Fitting a nanobody to the UPF0223 protein H1Z91_10450

How does one binder hold a surface that mixes charged and greasy side chains? On the UPF0223 protein H1Z91_10450 from Bacillota, the site combines a helical face of glutamates, basic residues and hydrophobic patches with a loop at the N terminus. Covering its polar groups strips away water, so a binder must offer them new partners.

Target sequence: MQEYQYPLDLDWTTDEMVIVMKMWEDLERANEKGINNEAFLKTYQQFKTVVKSIGEEKRLGREFEKASGYSLYRTVQQAKKNPNKNLRMNG

Starting nanobody: QGQLVESGGGLVQPGGSLRLSCADAGDISNVAFMAWYRQAPGKERELVARIKLFGSTDYADFVKGRFTISRDNAKSTLYLQMNSLKPEDTAMYYCARPSLGSTRPDAVDYWGQGTRVTVSA

Folding the sequences together gives this model.
Amino acid sequence: MQEYQYPLDLDWTTDEMVIVMKMWEDLERANEKGINNEAFLKTYQQFKTVVKSIGEEKRLGREFEKASGYSLYRTVQQAKKNPNKNLRMNG
Amino acid sequence: QGQLVESGGGLVQPGGSLRLSCADAGDISNVAFMAWYRQAPGKERELVARIKLFGSTDYADFVKGRFTISRDNAKSTLYLQMNSLKPEDTAMYYCARPSLGSTRPDAVDYWGQGTRVTVSA
């Protein structure tokens, strides 16, 4: 059981916070038990409506990877290769 | 401040079942993780189970598939279904709201008062 803090921005509204929280939870699923690629990419598209700049996305992704070991970038790239399949990174 | 109220504890024989409930009297937030902890006499409080905002769950190793955490956001209620209970499960069980976005066991914003579970022959 890993122990870390999700990257959050307290300036987000409640609805924006929910969207970002789902991104982190689905990123964990993709790297742990697996997730459908299409579902993961839908979550990613919603995440981009909140985190619009590429620079901010990279910063948050690196922060989450430092804490969890799970890469948003690599997971998104893998999901895009086979959008109709299930995704399970590193296992 | 939130207020978490547990119920459903009691005395049960080994192998029995209990369903614990936790009502958040007006403040189960759509953004909160929720968790169950327990404390046996003379021991530190320990995480039993955690449920995240969108249904992902984590369980302590001692659970071994016997317990199931769930939440009903429409009723603002957290549950712990406890099956195949053992004497070592005897403890005070606490509902908890972890700090926003934290998976650290020591980062808890609110605790309930607890409900006692006793498993004895």
């Amino acid at each position: 059981m890993q122990e870390y803090q999700y990257p959050l921005d307290l300036d987000w509204t409640t609805d924006e916070m929910v969207i970002v929280m789902k991104m982190w939870e689905d990123l964990e699923r993709a790297n742990e038990k697996g997730i459908n690629n299409e579902a993961f990419l839908k979550t990613y598209q919603q995440f981009k409506t909140v985190v619009k700049s590429i620079g901010e996305e990279k910063r948050l992704g690196r922060e989450f990877e430092k804490a969890s070991g799970y890469s948003l970038y690599r997971t998104v790239q893998q999901a895009k290769k086979n959008p109709n399949k299930n995704l399970r990174m590193n296992g | 401040q939130g207020q978490l109220v547990e119920s459903g504890g009691g005395l049960v024989q080994p192998g029995g079942s209990l369903r614990l409930s936790c009502a958040d009297a007006g403040d189960i937030s759509n953004v909160a993780f929720m968790a169950w902890y327990r404390q046996a006499p003379g021991k530190e409080r320990e995480l039993v189970a955690r449920i995240k905002l969108f249904g992902s769950t984590d369980y302590a190793d001692f659970v071994k598939g016997r317990f199931t955490i769930s939440r009903d956001n429409a009723k603002s209620t957290l549950y712990l279904q406890m099956n195949s209970l053992k004497p070592e499960d005897t403890a005070m069980y606490y509902c908890a709201r972890p700090s926003l976005g934290s998976t650290r066991p020591d980062a808890v914003d609110y605790w309930g008062q607890g409900t006692r579970v006793t498993v004895s022959a």

All structures and binding outcomes here are predicted, not measured. Numbering runs sequentially along each chain rather than following an antibody scheme. Each mutant is made from the template, meaning the best design so far. Replaced residues are always the nanobody's, and the partners they touch are always the target's. CDR1, CDR2 and CDR3 are the nanobody's binding loops.

1. V31S+K52G+G101Y spans all three loops. Val31 in CDR1 rests on Met17, Lys52 in CDR2 forms a salt bridge with Glu28, and Gly101 in CDR3 shares a backbone hydrogen bond with Tyr6. Predicted affinity is far lower, and no reliable complex emerges. Losing the salt bridge may contribute, but the replacements cannot be judged separately.

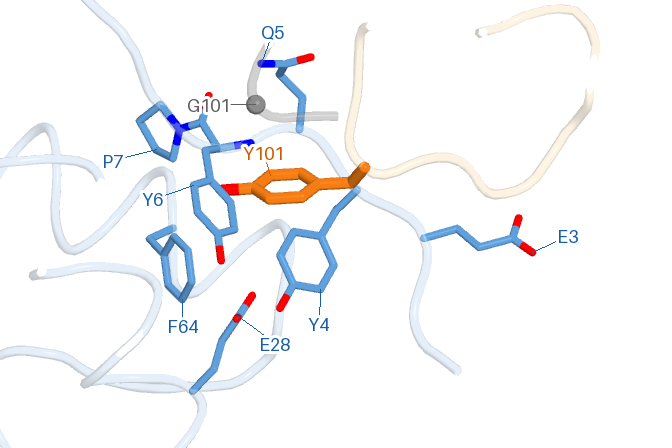
G101Y laid onto the template's pose near target Tyr4, Gln5 and Tyr6, with the old side chain gray, the new one orange and target residues blue. Here and below, any dashes link polar atoms that lie close in one sampled model; the discussion ignores those that don't recur across predictions.

2. K52R+L100I+T103Y alters the lysine paired with Glu28 and two CDR3 residues. Leu100 touches Gln5 and Leu8, while Thr103 hydrogen-bonds to the backbone of Gln2 and Tyr4. The modelled interaction gets much weaker. The binder's placement is uncertain, though one possibility is that tyrosine cannot reproduce threonine's short-range bonds.

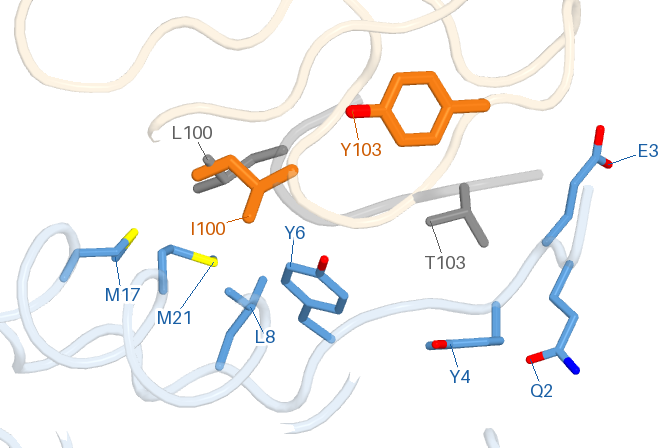
T103Y and L100I near target Gln2, Tyr4 and Leu8.

3. S56Y+G101W+S102T enlarges three small residues. Ser56 in CDR2 hydrogen-bonds to Glu25 and Arg29, Gly101 bonds to Tyr6, and Ser102 in CDR3 grazes Tyr4 and Gln5. Predicted affinity is higher, and this becomes the template. Tyr56 lies across Glu25, Glu28, Arg29, Glu32 and Lys33, hydrogen-bonding to Glu32, while Trp101 covers Thr14, Met17, Val18 and Met21. Extra buried surface probably helps, although no single replacement can claim the gain.

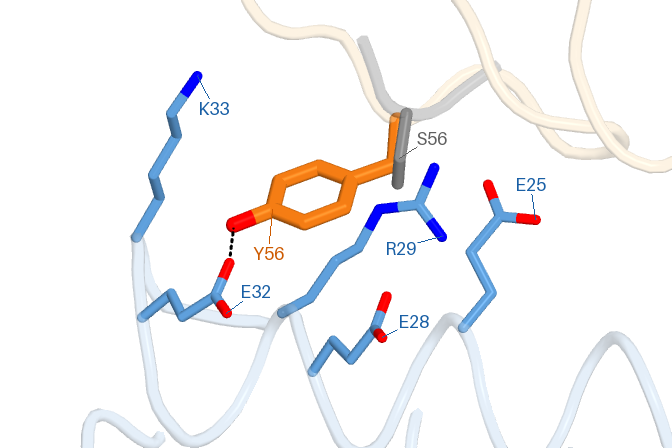
S56Y beside target Glu25, Glu28, Arg29, Glu32 and Lys33.

4. W101Y changes the tryptophan that covers the patch around Met17 and bonds through its backbone to Gln5. By the model, this mutant is less likely to bind. Tyr101 merely brushes Leu8, suggesting that its smaller, more polar ring cannot settle where the indole does.

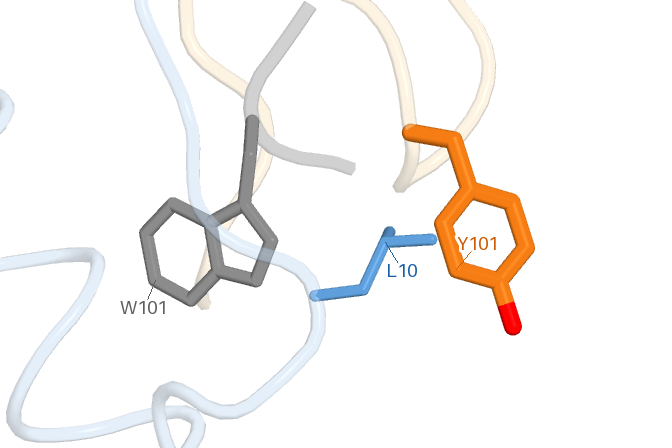
W101Y near target Leu10, with the old binder laid onto the new pose.

5. K52R exchanges one positive side chain for another. In this template, Lys52 hydrogen-bonds to Tyr6, leans on Glu25 and pairs with Glu28. The modelled interaction gets stronger, so the replacement is carried forward. Arg52 keeps the salt bridge and lies against both glutamates. Its broad guanidinium group probably suits this acidic cluster better than lysine's compact amine.

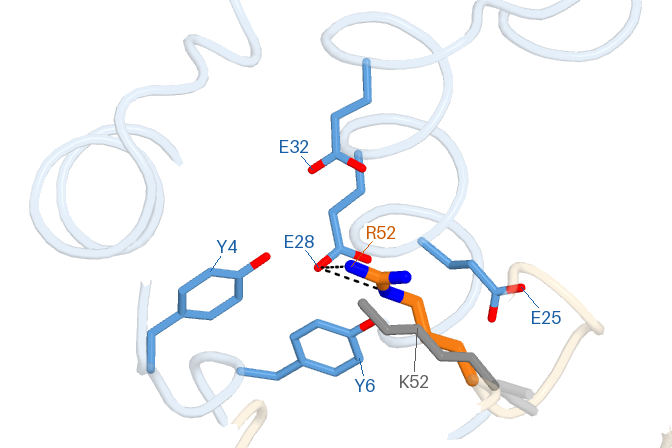
K52R among target Tyr4, Tyr6, Glu25, Glu28 and Glu32.

6. T57A+L100I+D106S involves Thr57 in CDR2, which skims Lys33, Leu100, now against Glu3 and Gln5, and Asp106 in CDR3, which has no lasting partner. Predicted affinity rises, making this the new template. Contacts at these positions are essentially unchanged and do not explain the gain. Removing a negative charge might help against an acidic site.

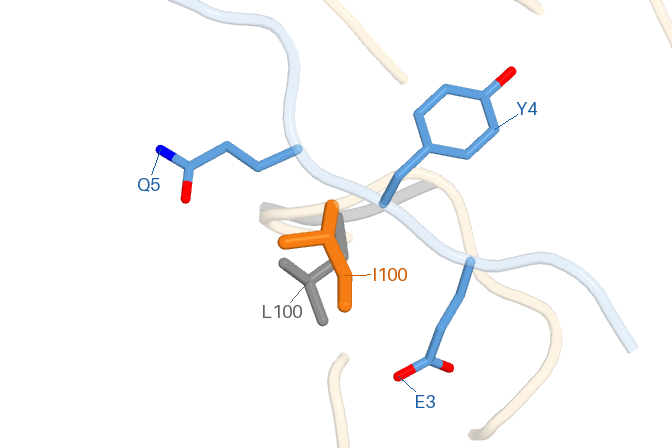
L100I beside target Glu3, Tyr4 and Gln5.

7. M34L replaces a CDR1 methionine that makes no consistent contact with the target. Predicted affinity is about the same, and the template stays. Leu34 also sits out of contact, which probably explains why this hydrophobic swap is tolerated.

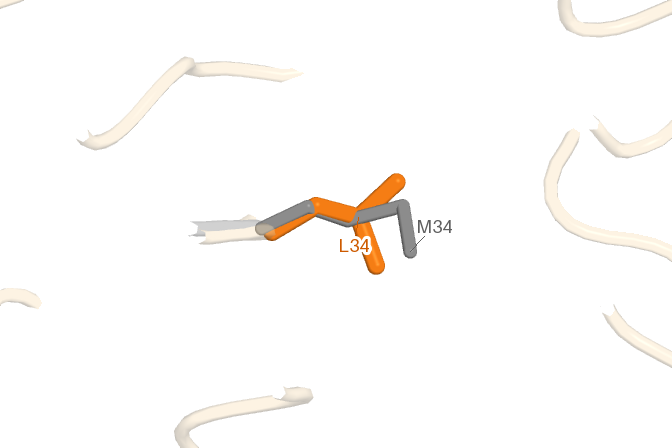
M34L, with no target residue close enough to be drawn.

8. F33I+G55I+Y56F changes Phe33 in CDR1, which touches Tyr6, Gly55 in CDR2, whose backbone bonds to Glu25, and Tyr56, which lies along the helix and bonds to Glu32. Binding becomes far less likely, by the model, which finds no convincing arrangement. A branched side chain at 55 may crowd the loop, though the lost ring at 33 or hydroxyl at 56 could also matter.

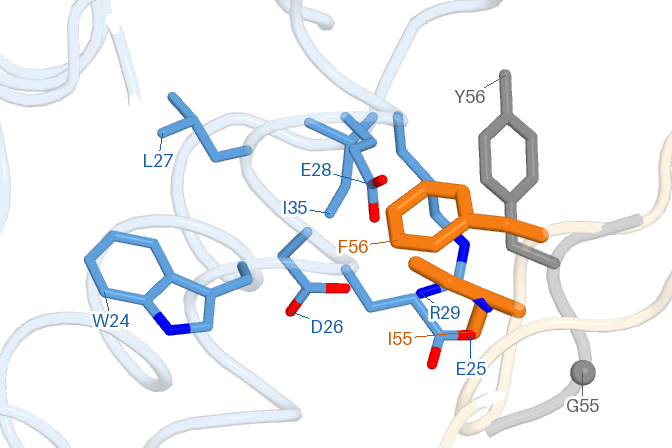
Y56F and G55I laid onto the template's pose near target Glu25, Glu28 and Arg29.

9. R52K+Y56S+T102S restores three starting residues. Arg52 now pairs with both Glu28 and Glu32, Tyr56 stretches from Glu25 to Lys33, and Thr102 hydrogen-bonds to Glu3. Predicted affinity drops sharply. Ser102 keeps its bond, but neither Lys52 nor Ser56 reaches Glu32, so a reduced hold on the helix is a plausible cause.

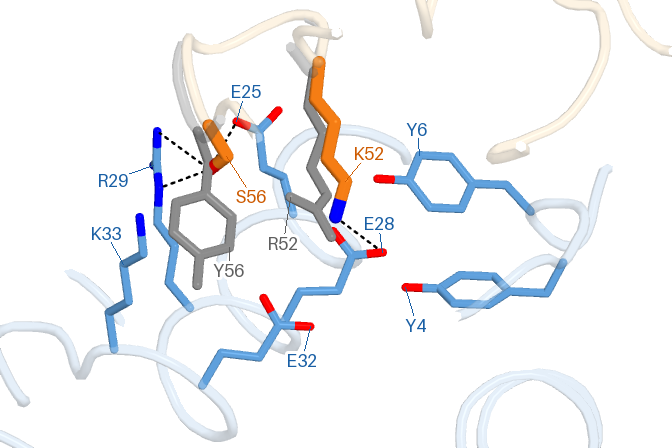
Y56S and R52K near target Glu25, Glu28, Arg29 and Glu32.

10. F54Y+G55E+T102Q affects Phe54 in CDR2, which nestles against Val18, Lys22 and Glu25, along with Gly55 and Thr102, bonded to Glu25 and Glu3 respectively. The modelled interaction is far weaker, with no dependable structure to inspect. Glu55 would put a negative charge near the target's Glu25, making repulsion one candidate explanation.

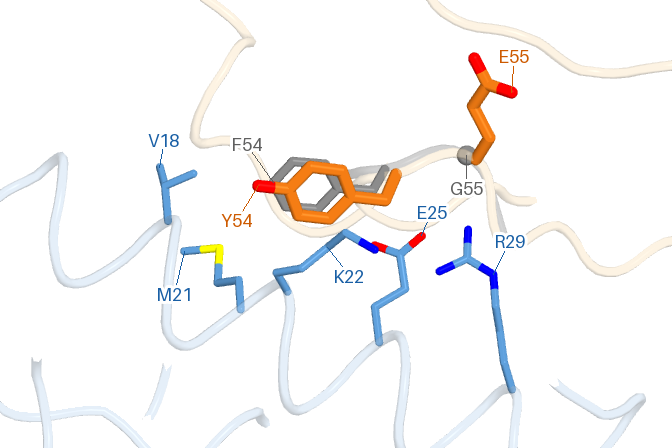
F54Y and G55E laid onto the template's pose near target Val18, Lys22 and Glu25.

11. R52H puts histidine in place of the arginine paired with Glu28 and Glu32. Predicted affinity is much lower. The nanobody docks differently, with His52 against Met21. Histidine is shorter and mostly uncharged at neutral pH, so it probably cannot sustain the salt bridges that orient the binder.

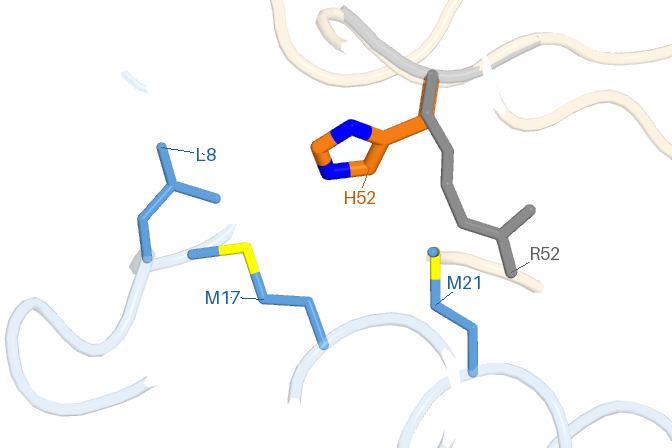
R52H near target Leu8, Met17 and Met21, with the old binder laid onto the new pose.

12. S99R adds a positive charge in CDR3, where Ser99 has no regular partner. The modelled interaction holds level, and the replacement is not kept. Arg99 finds no partner either, suggesting that positive charge needs the right placement to help.

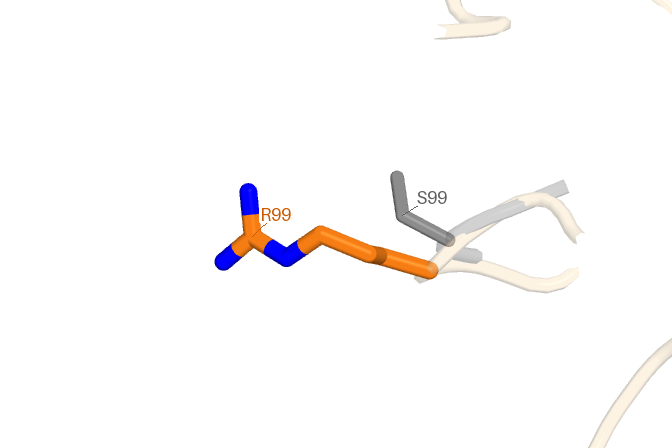
S99R, with no target residue near enough to appear.

13. R50L+G55N+W101N replaces Arg50 in CDR2, which just reaches Gln2, Gly55, bonded to Glu25, and Trp101, which in this template rests on Tyr4 and pairs with its backbone. The model rates binding as less likely. Leu50 has no stable contact, but Asn55 keeps its bond, and Asn101 holds Tyr4 while adding hydrogen bonds to the target's backbone. These contacts leave the decline unexplained.

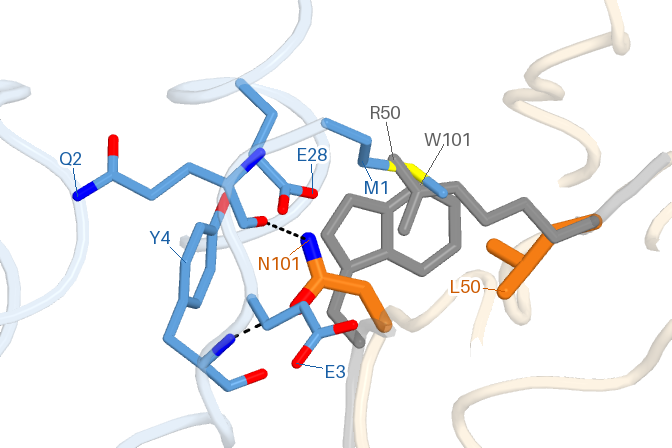
W101N and R50L near target Met1, Gln2, Glu3 and Tyr4.

14. R52S+D58E+I100W changes Arg52, partner of Glu28 and Glu32, Asp58 in CDR2, close to the like-charged Glu32, and Ile100, against Glu3 and Gln5. Predicted affinity falls steeply. The binder shifts, with Glu58 pairing with Lys22 and Trp100 meeting Tyr6, Phe64, Ala67 and Ser68. Ser52 only grazes Met21, and the new contacts apparently cannot make up for those lost.

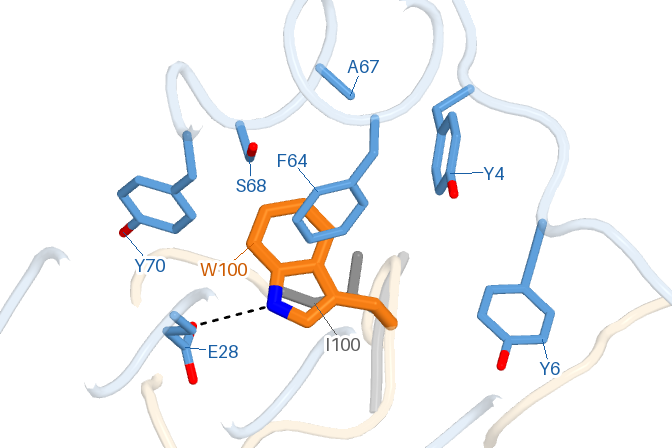
I100W near target Tyr6, Phe64, Ala67 and Ser68, with the old binder laid onto the new pose.

15. Y56S+I100L+T102S reverts Tyr56 on the helix, Ile100 on Glu3 and Gln5, and Thr102 on Glu3. There is little change in predicted affinity, and the template stands. Ser56 still touches Glu25 and Arg29, Leu100 meets Tyr4 and Gln5, and the binder's Arg52 gains a hydrogen bond to Tyr4. Comparison with mutant 9 suggests that the ring at 56 can be spared when arginine occupies 52, although position 100 also differs.

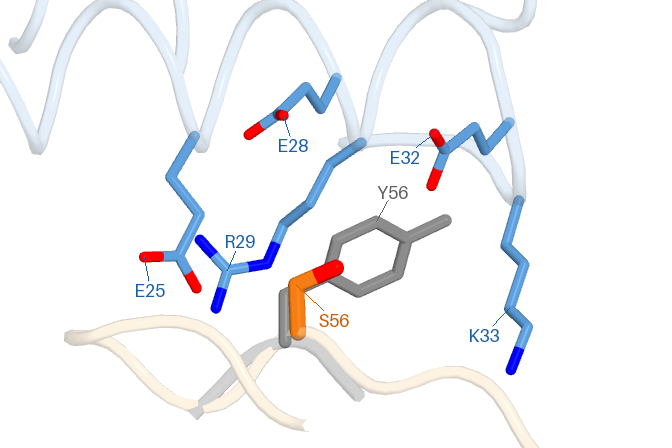
Y56S facing target Glu25, Glu28, Arg29, Glu32 and Lys33.

16. L53F+F54E+R104S involves Leu53 in CDR2, on Val18 and Met21, Phe54, on Val18, Lys22 and Glu25, and Arg104 in CDR3, paired with Glu3. The modelled interaction weakens greatly, and the binder has no well-defined position. Putting a charge on a hydrophobic patch and removing a salt bridge could both be costly.

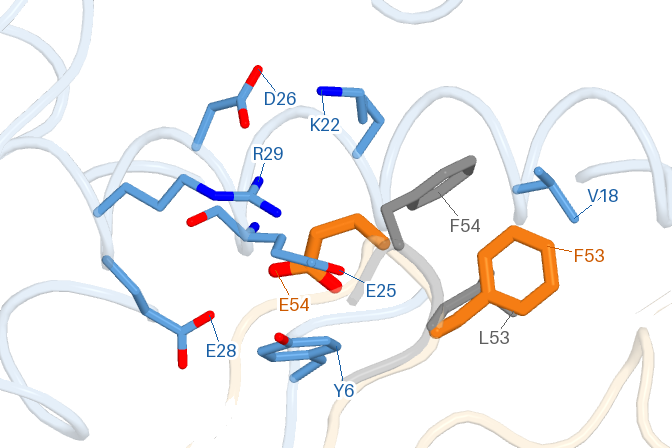
L53F and F54E laid onto the template's pose near target Val18, Lys22 and Glu25.

17. R52K alone returns lysine to the position that pairs with Glu28 and Glu32. Predicted affinity is lower. Lys52 retains Glu28 and hydrogen-bonds to Tyr4, but loses Glu32. This agrees with mutant 5 and suggests that arginine spans the acidic cluster better.

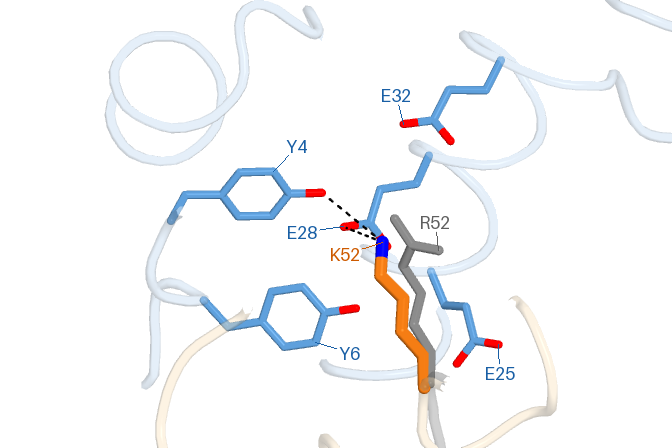
R52K among target Tyr4, Tyr6, Glu25, Glu28 and Glu32.

18. A32L+R52K+Y56S changes Ala32 in CDR1, which touches Tyr6, together with Arg52 and Tyr56, both engaged with Glu25, Glu28 and Glu32. This mutant is far less likely to bind, by the model. Leu32 meets Met21, while Lys52 and Ser56 fall short of Glu32. The resemblance to mutant 9 suggests that this double reversion is costly, though Leu32 may contribute.

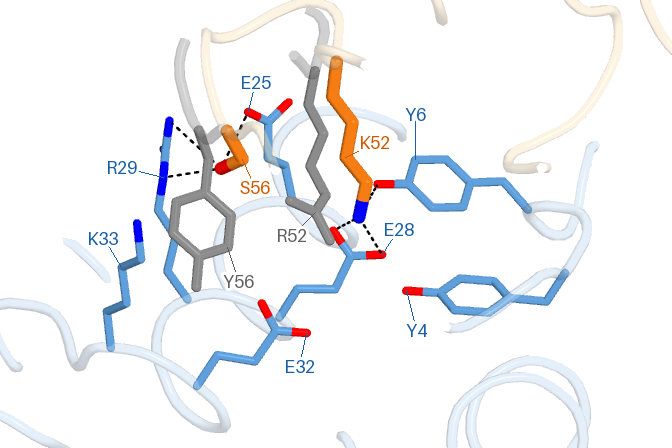
R52K and Y56S near target Tyr6, Glu25, Glu28 and Glu32.

19. A32K+F33L+L53I alters Ala32 and Phe33, both against Tyr6, and Leu53, against Val18 and Met21. Predicted affinity is far lower, and the model offers no trustworthy complex. A long charged residue and two reshaped hydrophobic ones may spoil the close fit, but their effects cannot be separated.

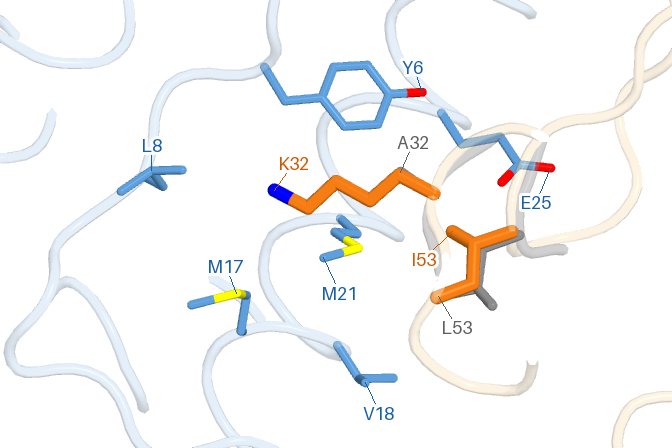
L53I and A32K laid onto the template's pose near target Tyr6, Val18 and Met21.

The best design overall is mutant 6, which carries K52R+S56Y+T57A+L100I+G101W+S102T+D106S relative to the start. Its predicted affinity is far higher than the starting nanobody's, and its interface is modelled with confidence.

Final sequence: QGQLVESGGGLVQPGGSLRLSCADAGDISNVAFMAWYRQAPGKERELVARIRLFGYADYADFVKGRFTISRDNAKSTLYLQMNSLKPEDTAMYYCARPSIWTTRPSAVDYWGQGTRVTVSA

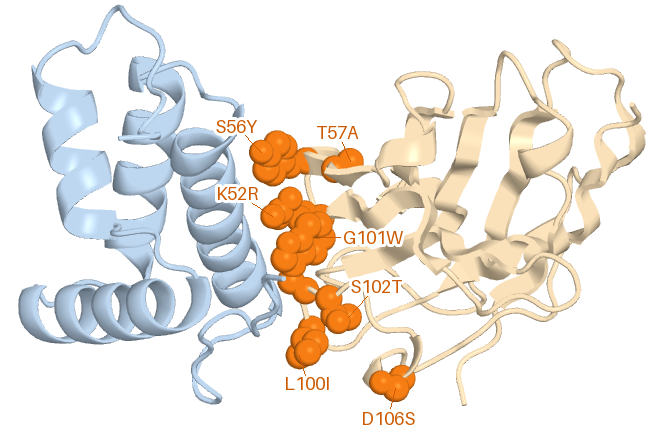
The whole final complex, with the target pale blue, the binder pale orange and side chains that differ from the start as orange spheres.

What does this target want from a binder? The predictions most clearly favor arginine at binder position 52, pairing with the target's Glu28 and Glu32. Lysine gives lower predicted affinity, and histidine much lower. Alongside it, the favored design keeps hydrophobic Leu53 and Phe54 around target Val18, and a small Gly55 within a stretch of backbone that hydrogen-bonds to target Glu25. Tyr56 covers the helix, although serine is tolerated there in a mutant that retains Arg52.

Against the target's N-terminal loop, the predictions favor tryptophan over tyrosine at 101, though its modelled partners vary between templates. The binder's Ala32 and Phe33 rest on Tyr6, while Ile100, Thr102 and Arg104 meet Glu3 through packing, a hydrogen bond and a salt bridge respectively. The replacements tried at 34 and 99, both out of contact, make little difference.

Above all, the predictions argue against losing the positive charge at 52, or giving up Arg52 and Tyr56 together. Acidic residues at 54 or 55, bulk at 55 and reshaped side chains at 33 and 53 also look best avoided, though that evidence comes only from combined replacements.